Mutating a minibinder against a bacterial peroxiredoxin

The target is a thioredoxin-dependent peroxiredoxin from Actinomycetota.

Target sequence: MRSVVAVGEEAPDFDLLGVDGATGVAGRWCLSDHRGAPVVVLFYPGDSSPVCRRQLGEYTEGISAFSQLDAVVLAVSHQSPASHRRFAERSGGFAFPLLSDSDKAVAREWGVLGLLDLYRRCSFVLDAAGIVRHAHRSIGPGLLYRPATEVLDVVRGLAGSDPAD

Starting binder: QESPIEVKAKLDGNEYSIAFWNGSKDNPERAIARRNDPNGKGRVIAVRLKLSREELKSMSDEELIKAFKKAVEEDRSR

In silico complex, binder last:
Amino acid sequence: MRSVVAVGEEAPDFDLLGVDGATGVAGRWCLSDHRGAPVVVLFYPGDSSPVCRRQLGEYTEGISAFSQLDAVVLAVSHQSPASHRRFAERSGGFAFPLLSDSDKAVAREWGVLGLLDLYRRCSFVLDAAGIVRHAHRSIGPGLLYRPATEVLDVVRGLAGSDPAD
Amino acid sequence: QESPIEVKAKLDGNEYSIAFWNGSKDNPERAIARRNDPNGKGRVIAVRLKLSREELKSMSDEELIKAFKKAVEEDRSR
């Protein structure tokens, strides 16, 4: 059964082990700790895919623009922190944490599992209150991803609004 | 690829850990700085910084930090 995580709804929280993609240092990341800033959540099929390396590398190359908007990027797959560290090492580092949803509970709750219980390539943008403002789930085998520039444009739309006082 | 060369630096009043990566065949050389934040909020700066493996091993922390700052300034002025 797929959970509905749709535009306008509060995204379910998670608290996952992972690694800092920039240093390989292990840690733990909780989604709700990032309230107060936009959050981009990327779900990707796995650490061995050249398409995943290209996707995460593209977001790494664009990270300064996200950071100028105070936006946070988190990447999630089912593989272990050790697998994530090796992936980052092979790929020249990533500018965000790689998180381990090893039992796929987050993937089920967010509705991002596809064929053979494999992670679909998905992107979500949450506003500062944790509300979903953009959701894209790949169709089929998950060979395409939402370009970082398109996701950045979504984040820019959020950052152009002043908070209510 | 081996582990990155890591350096601690103070940038604009905040402490950062900077990882310097020599590139691979398919990936550019880059430096990635992450702010040391107890909450792990992921404030990150990434710049292309063309340093060979030999250069990374031979440069002092001060030289690496200076190169990183210069690359950040050049990127921001675009």

Every structure and outcome here comes from computational prediction, scored at the interface, rather than from measurement.

Round 1: what does G40D+R48Y do to the starting design, our first reference? The binder's Gly40 grazes the target's Trp29, and its Arg48 forms a salt bridge with the target's Glu61.

Result: the variant ranks far worse, with no reliable binding pose. Tyrosine gives up a positive charge and aspartate restricts a flexible loop, so either could be responsible.

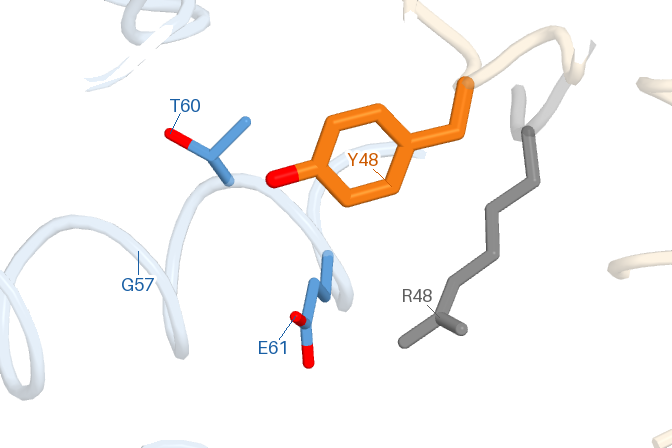
R48Y near the target's Thr60 and Glu61, with the old side chain gray, the new one orange and target residues blue. Each close-up shows one of several predicted models, with close polar atoms joined by dashes; the text counts only contacts that most of the models share.

Round 2: how does N39M+A46P fare? The binder's Asn39 has no steady partner. Its Ala46, in the fourth strand, touches the target's Thr60 and makes a backbone hydrogen bond to Ser64.

Result: predicted affinity decreases sharply, and the binder cannot be placed with confidence. Proline lacks a backbone NH and may distort the strand, though its effect is not isolated.

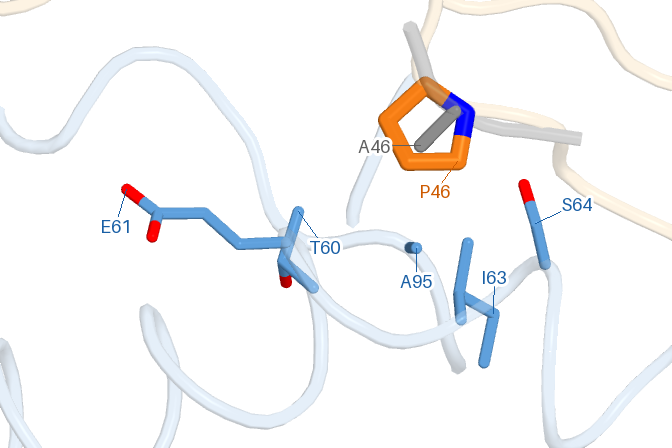
A46P beside the target's Thr60, Ile63 and Ser64.

Round 3: what about Q1H+N27Q? The binder's Gln1 brushes the target's Glu89, while its loop residue Asn27 rests against the target's Ser91.

Result: the ranking is about the same, and the reference stays. His1 meets the target's Arg90, and Gln27, a similar amide, keeps the Ser91 contact.

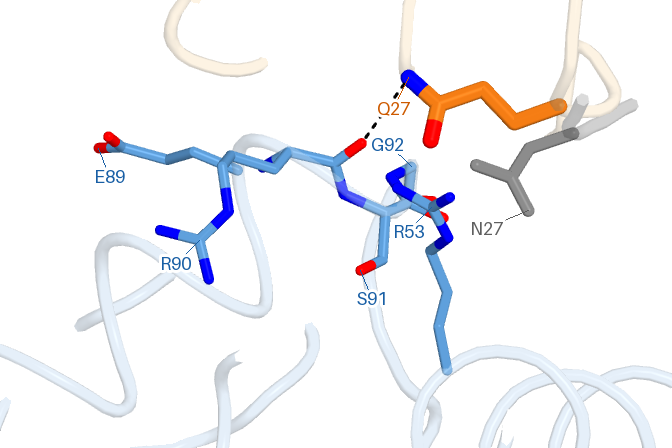
N27Q near the target's Ser91 and Gly92.

Round 4: what happens with N27W+V44P? Asn27 again starts at the target's Ser91. The binder's Val44, in a loop, touches the target's Ile63 and Ala95 and bonds through its backbone to Ser67.

Result: this is a far better predicted binder, and it becomes the reference. Trp27 lies along the target's helix at Arg54, Gly57, Glu58 and Glu61, and hydrogen-bonds to the backbone of Arg53. Glycine's lack of a side chain plausibly leaves room for the broad ring. Pro44 keeps valine's contacts and may stiffen its loop, so both mutations could contribute.

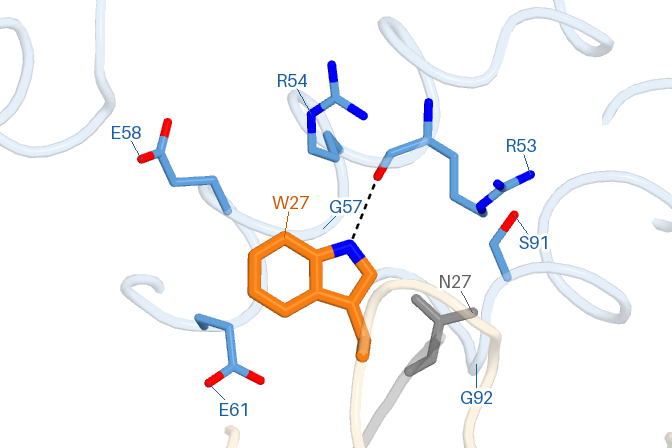
N27W with the target's Arg53, Arg54, Gly57, Glu58 and Glu61.

Round 5: how does W21R+A46V compare? The binder's Trp21, in the second strand, covers the target's Ala22, Ala88, Glu89, Gly92 and Gly93 and bonds to the Ala22 backbone. Ala46 still sits by the target's Thr60 and Ser64.

Result: the pair is inferior by the score. Val46 adds contact with the target's Ile63. Arg21 bonds to the backbones of Ala22 and Ala88 but covers less of the patch, which may suit a flat ring better.

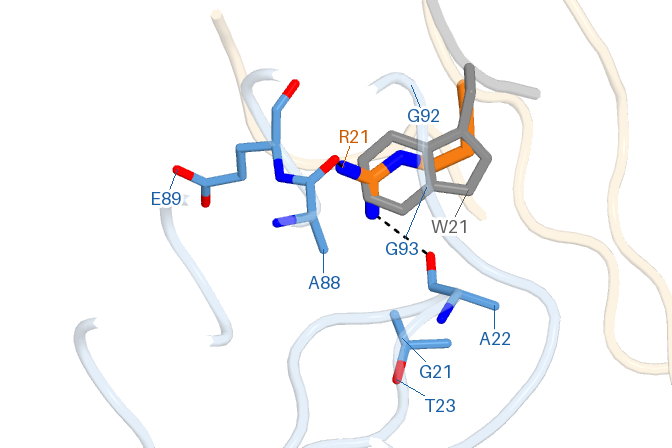
W21R among the target's Ala22, Ala88, Glu89, Gly92 and Gly93.

Round 6: what comes of A19L+R43K? The binder's Ala19 just reaches the target's Ala22. Its Arg43 touches the target's Ser67 and Val72 and holds Asp70 by a salt bridge and a bond to its backbone.

Result: predicted affinity is much lower, with no dependable pose. Lysine keeps the charge but not arginine's spread of hydrogen-bond donors. Alternatively, leucine may crowd the target's Ala22.

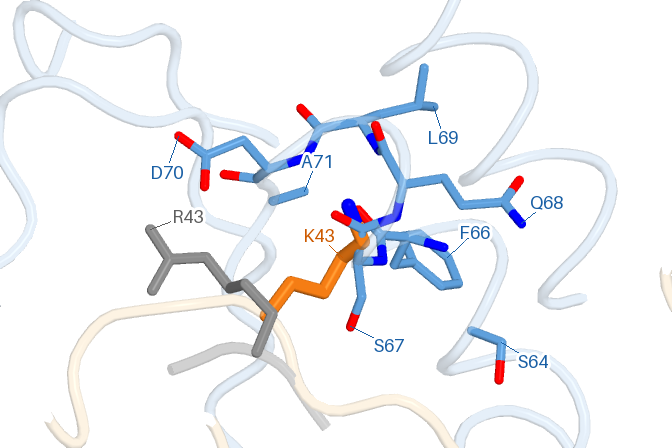
R43K, overlaid on the reference pose, near the target's Ser67 and Asp70.

Round 7: what does S3K+R30W do? The binder's Ser3 skims the target's Glu89. Its Arg30, in the third strand, touches the target's Thr60, pairs with Glu61 and bonds to the backbones of Ser91, Gly92 and Gly93.

Result: it ranks far worse, and no convincing complex emerges. The likelier cause is that tryptophan cannot reproduce arginine's polar network.

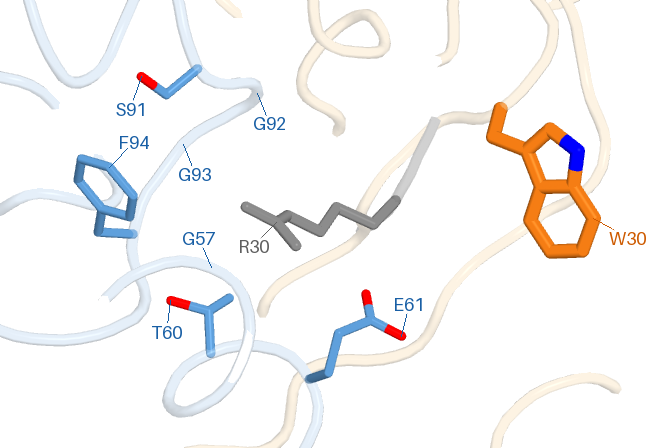
R30W, overlaid on the reference pose, near the target's Glu61, Gly92 and Gly93.

Round 8: and S24T+R30I? The binder's Ser24 leans on the target's Ser91, while Arg30 links the target's Glu61 to the backbone around Gly92.

Result: this is a much poorer predicted binder. Thr24 only grazes the target's Arg90, and Ile30 touches Glu61 without the salt bridge or backbone bonds. Both replacements of Arg30 point to a need for its charge and donors, though neither comes alone.

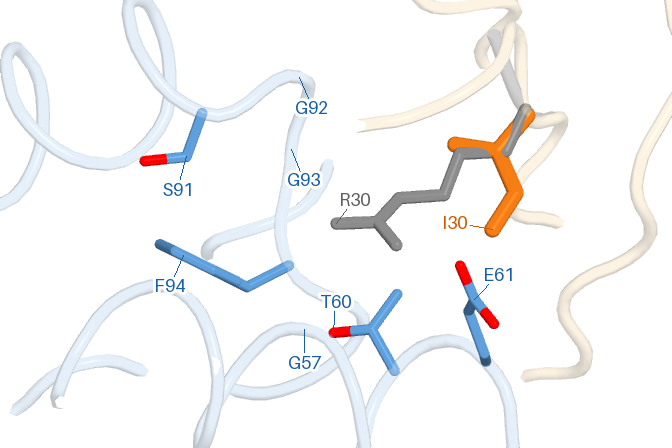
R30I with the target's Thr60, Glu61, Gly92 and Gly93.

Round 9: what follows from E2N+K69R? The binder's Glu2 lightly touches the target's Glu89, and Lys69, in the binder's second helix, has no regular partner.

Result: predicted affinity increases, making this the reference. Asn2 remains peripheral and Arg69 stays off the target, while the binder's Ile45 gains contact with the target's Ser64. Removing a negative charge near Glu89 might help, but the contacts offer no clear explanation.

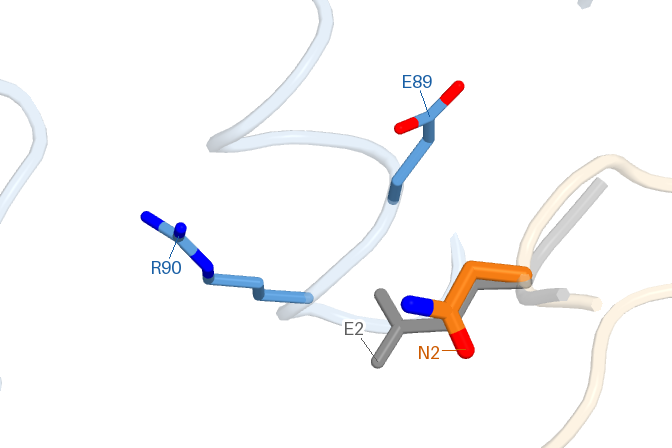
E2N near the target's Glu89 and Arg90.

Round 10: how does S3P+S17L do? The binder's Ser3 brushes the target's Arg85 and Glu89, and its Ser17, in the second strand, makes no lasting contact.

Result: the variant is far inferior by the score. Pro3 loses touch with the target, Leu17 meets the target's Thr23, and the binder's Ile45 leaves Ser64. These small shifts do not account for so large a drop.

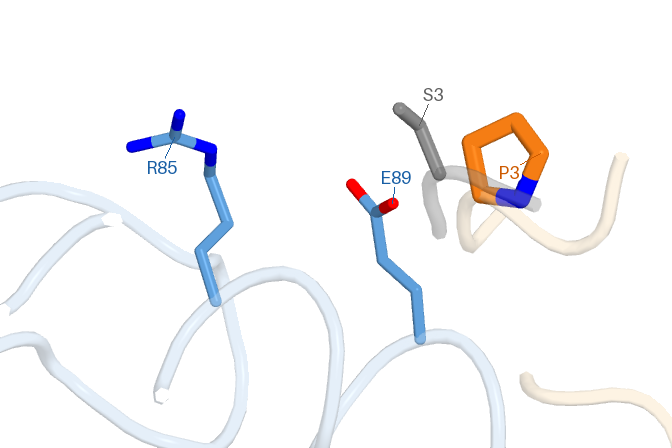
S3P near the target's Arg85 and Glu89.

Round 11: what about N22A+R48H? The binder's loop residue Asn22 makes glancing contact with the target's Gly92, and Arg48 pairs with the target's Glu61.

Result: predicted affinity decreases steeply, leaving no trustworthy pose. Histidine weakens the charge pairing, while alanine may unsettle the loop following Trp21. This round cannot separate the two.

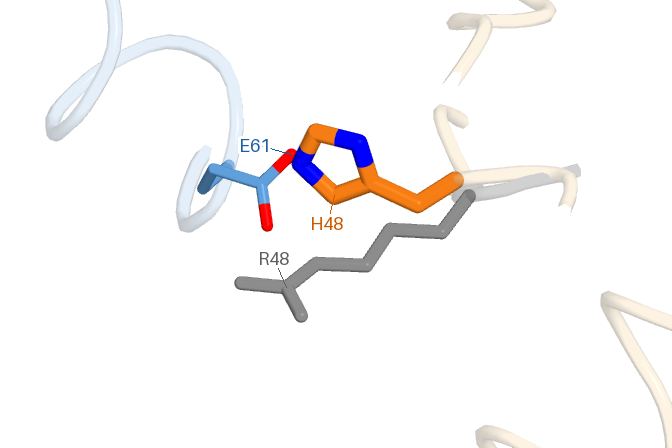
R48H, overlaid on the reference pose, beside the target's Glu61.

Round 12: what happens with N22E+D26S? Asn22 lies near the target's Gly92, and the binder's Asp26 forms a salt bridge with the target's Arg53 and touches Arg54.

Result: the design ranks worse. Neither new residue holds a contact, and the binder's Trp27 loses its bond to the target's Arg53 and its contact with Glu58. The lost charge pair or a rearranged loop could explain this.

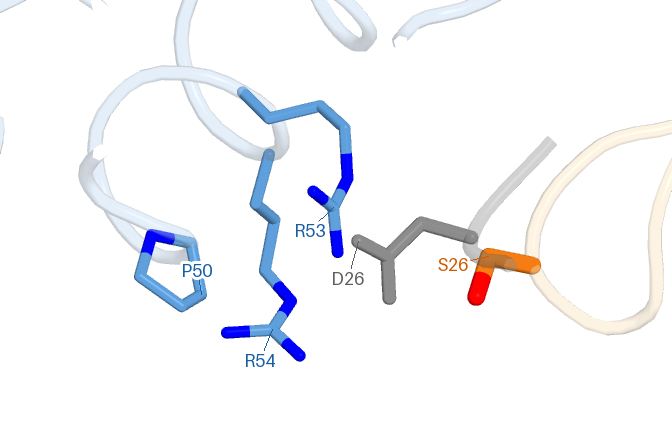
D26S near the target's Arg53 and Arg54.

Round 13: how does V7L+A46L compare? The binder's Val7, in the first strand, has no steady partner, and Ala46 meets the target's Thr60 and Ser64.

Result: the pair is superior by the score and becomes the reference. Leu46 keeps the backbone bond and extends to the target's Glu61, perhaps fitting the helix surface more closely, although Trp27 loses its bond to the target's Arg53. Leu7 stays off the target but could act through the fold.

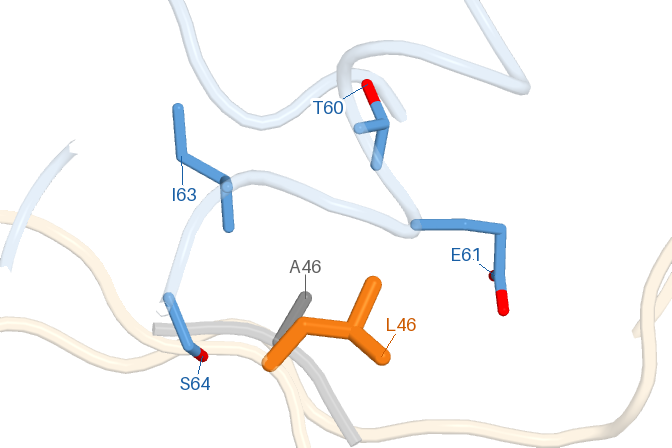
A46L against the target's Thr60, Glu61 and Ser64.

Round 14: what does I32H+R43L do? The binder's Ile32, in the third strand, nestles against the target's Ala22, Gly93 and Ala95. Arg43 touches the target's Ser67 and pairs with Asp70.

Result: predicted affinity is far lower, and the pose becomes uncertain. Histidine brings polarity to a nonpolar patch and leucine cannot form the salt bridge, so either may be costly.

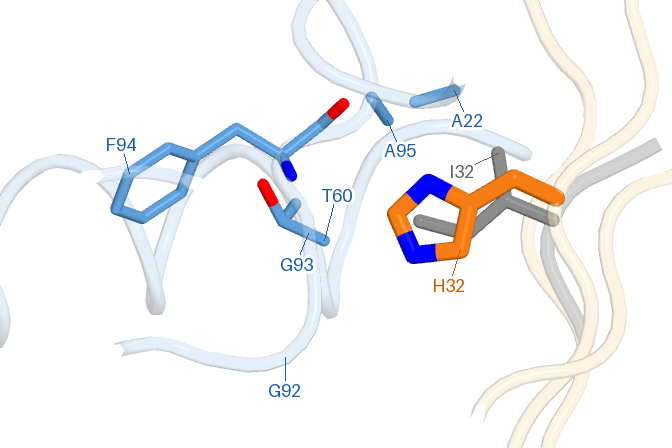
I32H near the target's Ala22, Gly93 and Ala95.

Round 15: what comes of E6K+L46V? The binder's Glu6 rests on the target's Thr23, and Leu46 lies against the target's Thr60 and Glu61.

Result: predicted affinity is essentially unchanged, so the reference stays. Lys6 adds a bond to the Thr23 backbone, and Val46 trades Thr60 for Ile63 while keeping the Ser64 bond. Valine seems acceptable here, which points to W21R as the trouble in round 5.

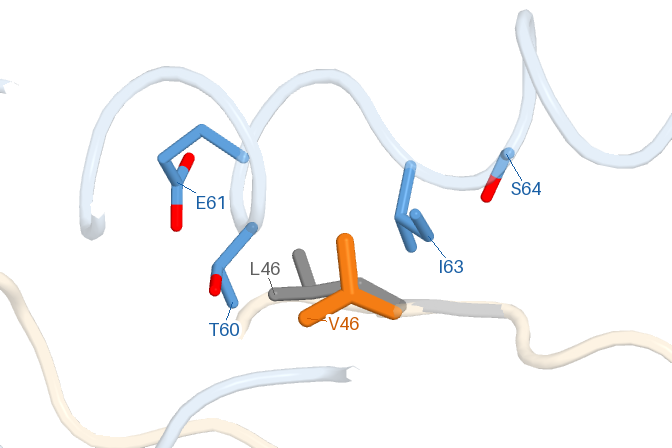
L46V with the target's Thr60, Glu61, Ile63 and Ser64.

Round 16: how does S3P+R48H fare? The binder's Ser3 grazes the target's Glu89, and Arg48 has its salt bridge to the target's Glu61.

Result: the variant ranks about level with the reference and is not kept. Pro3 stays marginal, and His48 hydrogen-bonds to Glu61. Their tolerance here shifts suspicion to S17L in round 10 and N22A in round 11, although the reference has changed since.

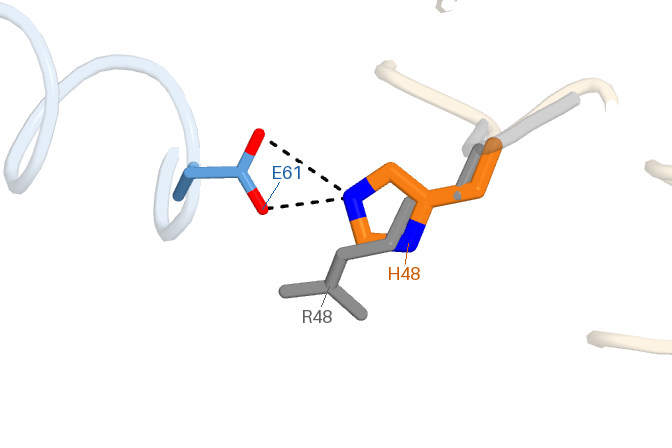
R48H beside the target's Glu61.

The best design is the one from round 13, carrying E2N+V7L+N27W+V44P+A46L+K69R. It ranks far better than the start, with a confidently predicted interface.

Final binder: QNSPIELKAKLDGNEYSIAFWNGSKDWPERAIARRNDPNGKGRPILVRLKLSREELKSMSDEELIKAFRKAVEEDRSR

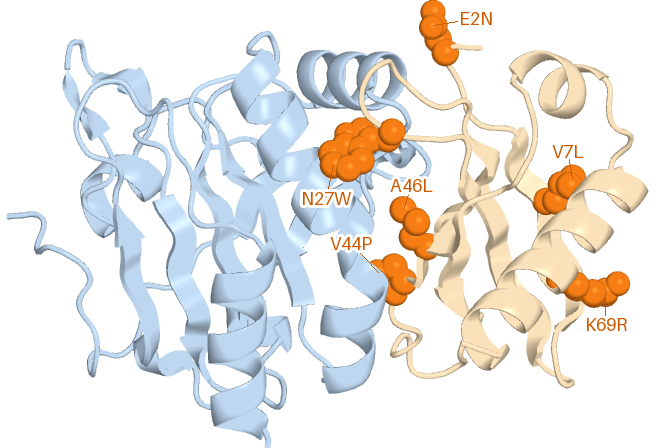
The final complex, with the target pale blue, the binder pale orange and side chains that differ from the start as orange spheres.

So what does this target want? The predictions favor broad aromatic rings at binder positions 21 and 27, the first over the target's Ala22, Gly92 and Gly93, the second along its helix at Gly57. They favor nonpolar side chains alongside: Ile32 against the target's Ala95, Pro44 against Ile63, and leucine or valine at 46, with backbone bonds from 44 and 46 to the target's Ser67 and Ser64.

They also favor matched charges: the binder's Arg30 at the target's Glu61 and the backbone of Gly92 and Gly93, Arg43 at Asp70, and Asp26 at Arg53 and Arg54. Binder position 48 appears to need a partner for Glu61, either arginine or, in one setting, histidine.

The predictions discourage replacing the binder's Arg30, Arg43, Trp21 or Asn22, and placing proline at 46, histidine at 32 or leucine at 17. Since every mutation comes in a pair, each of these preferences remains an inference.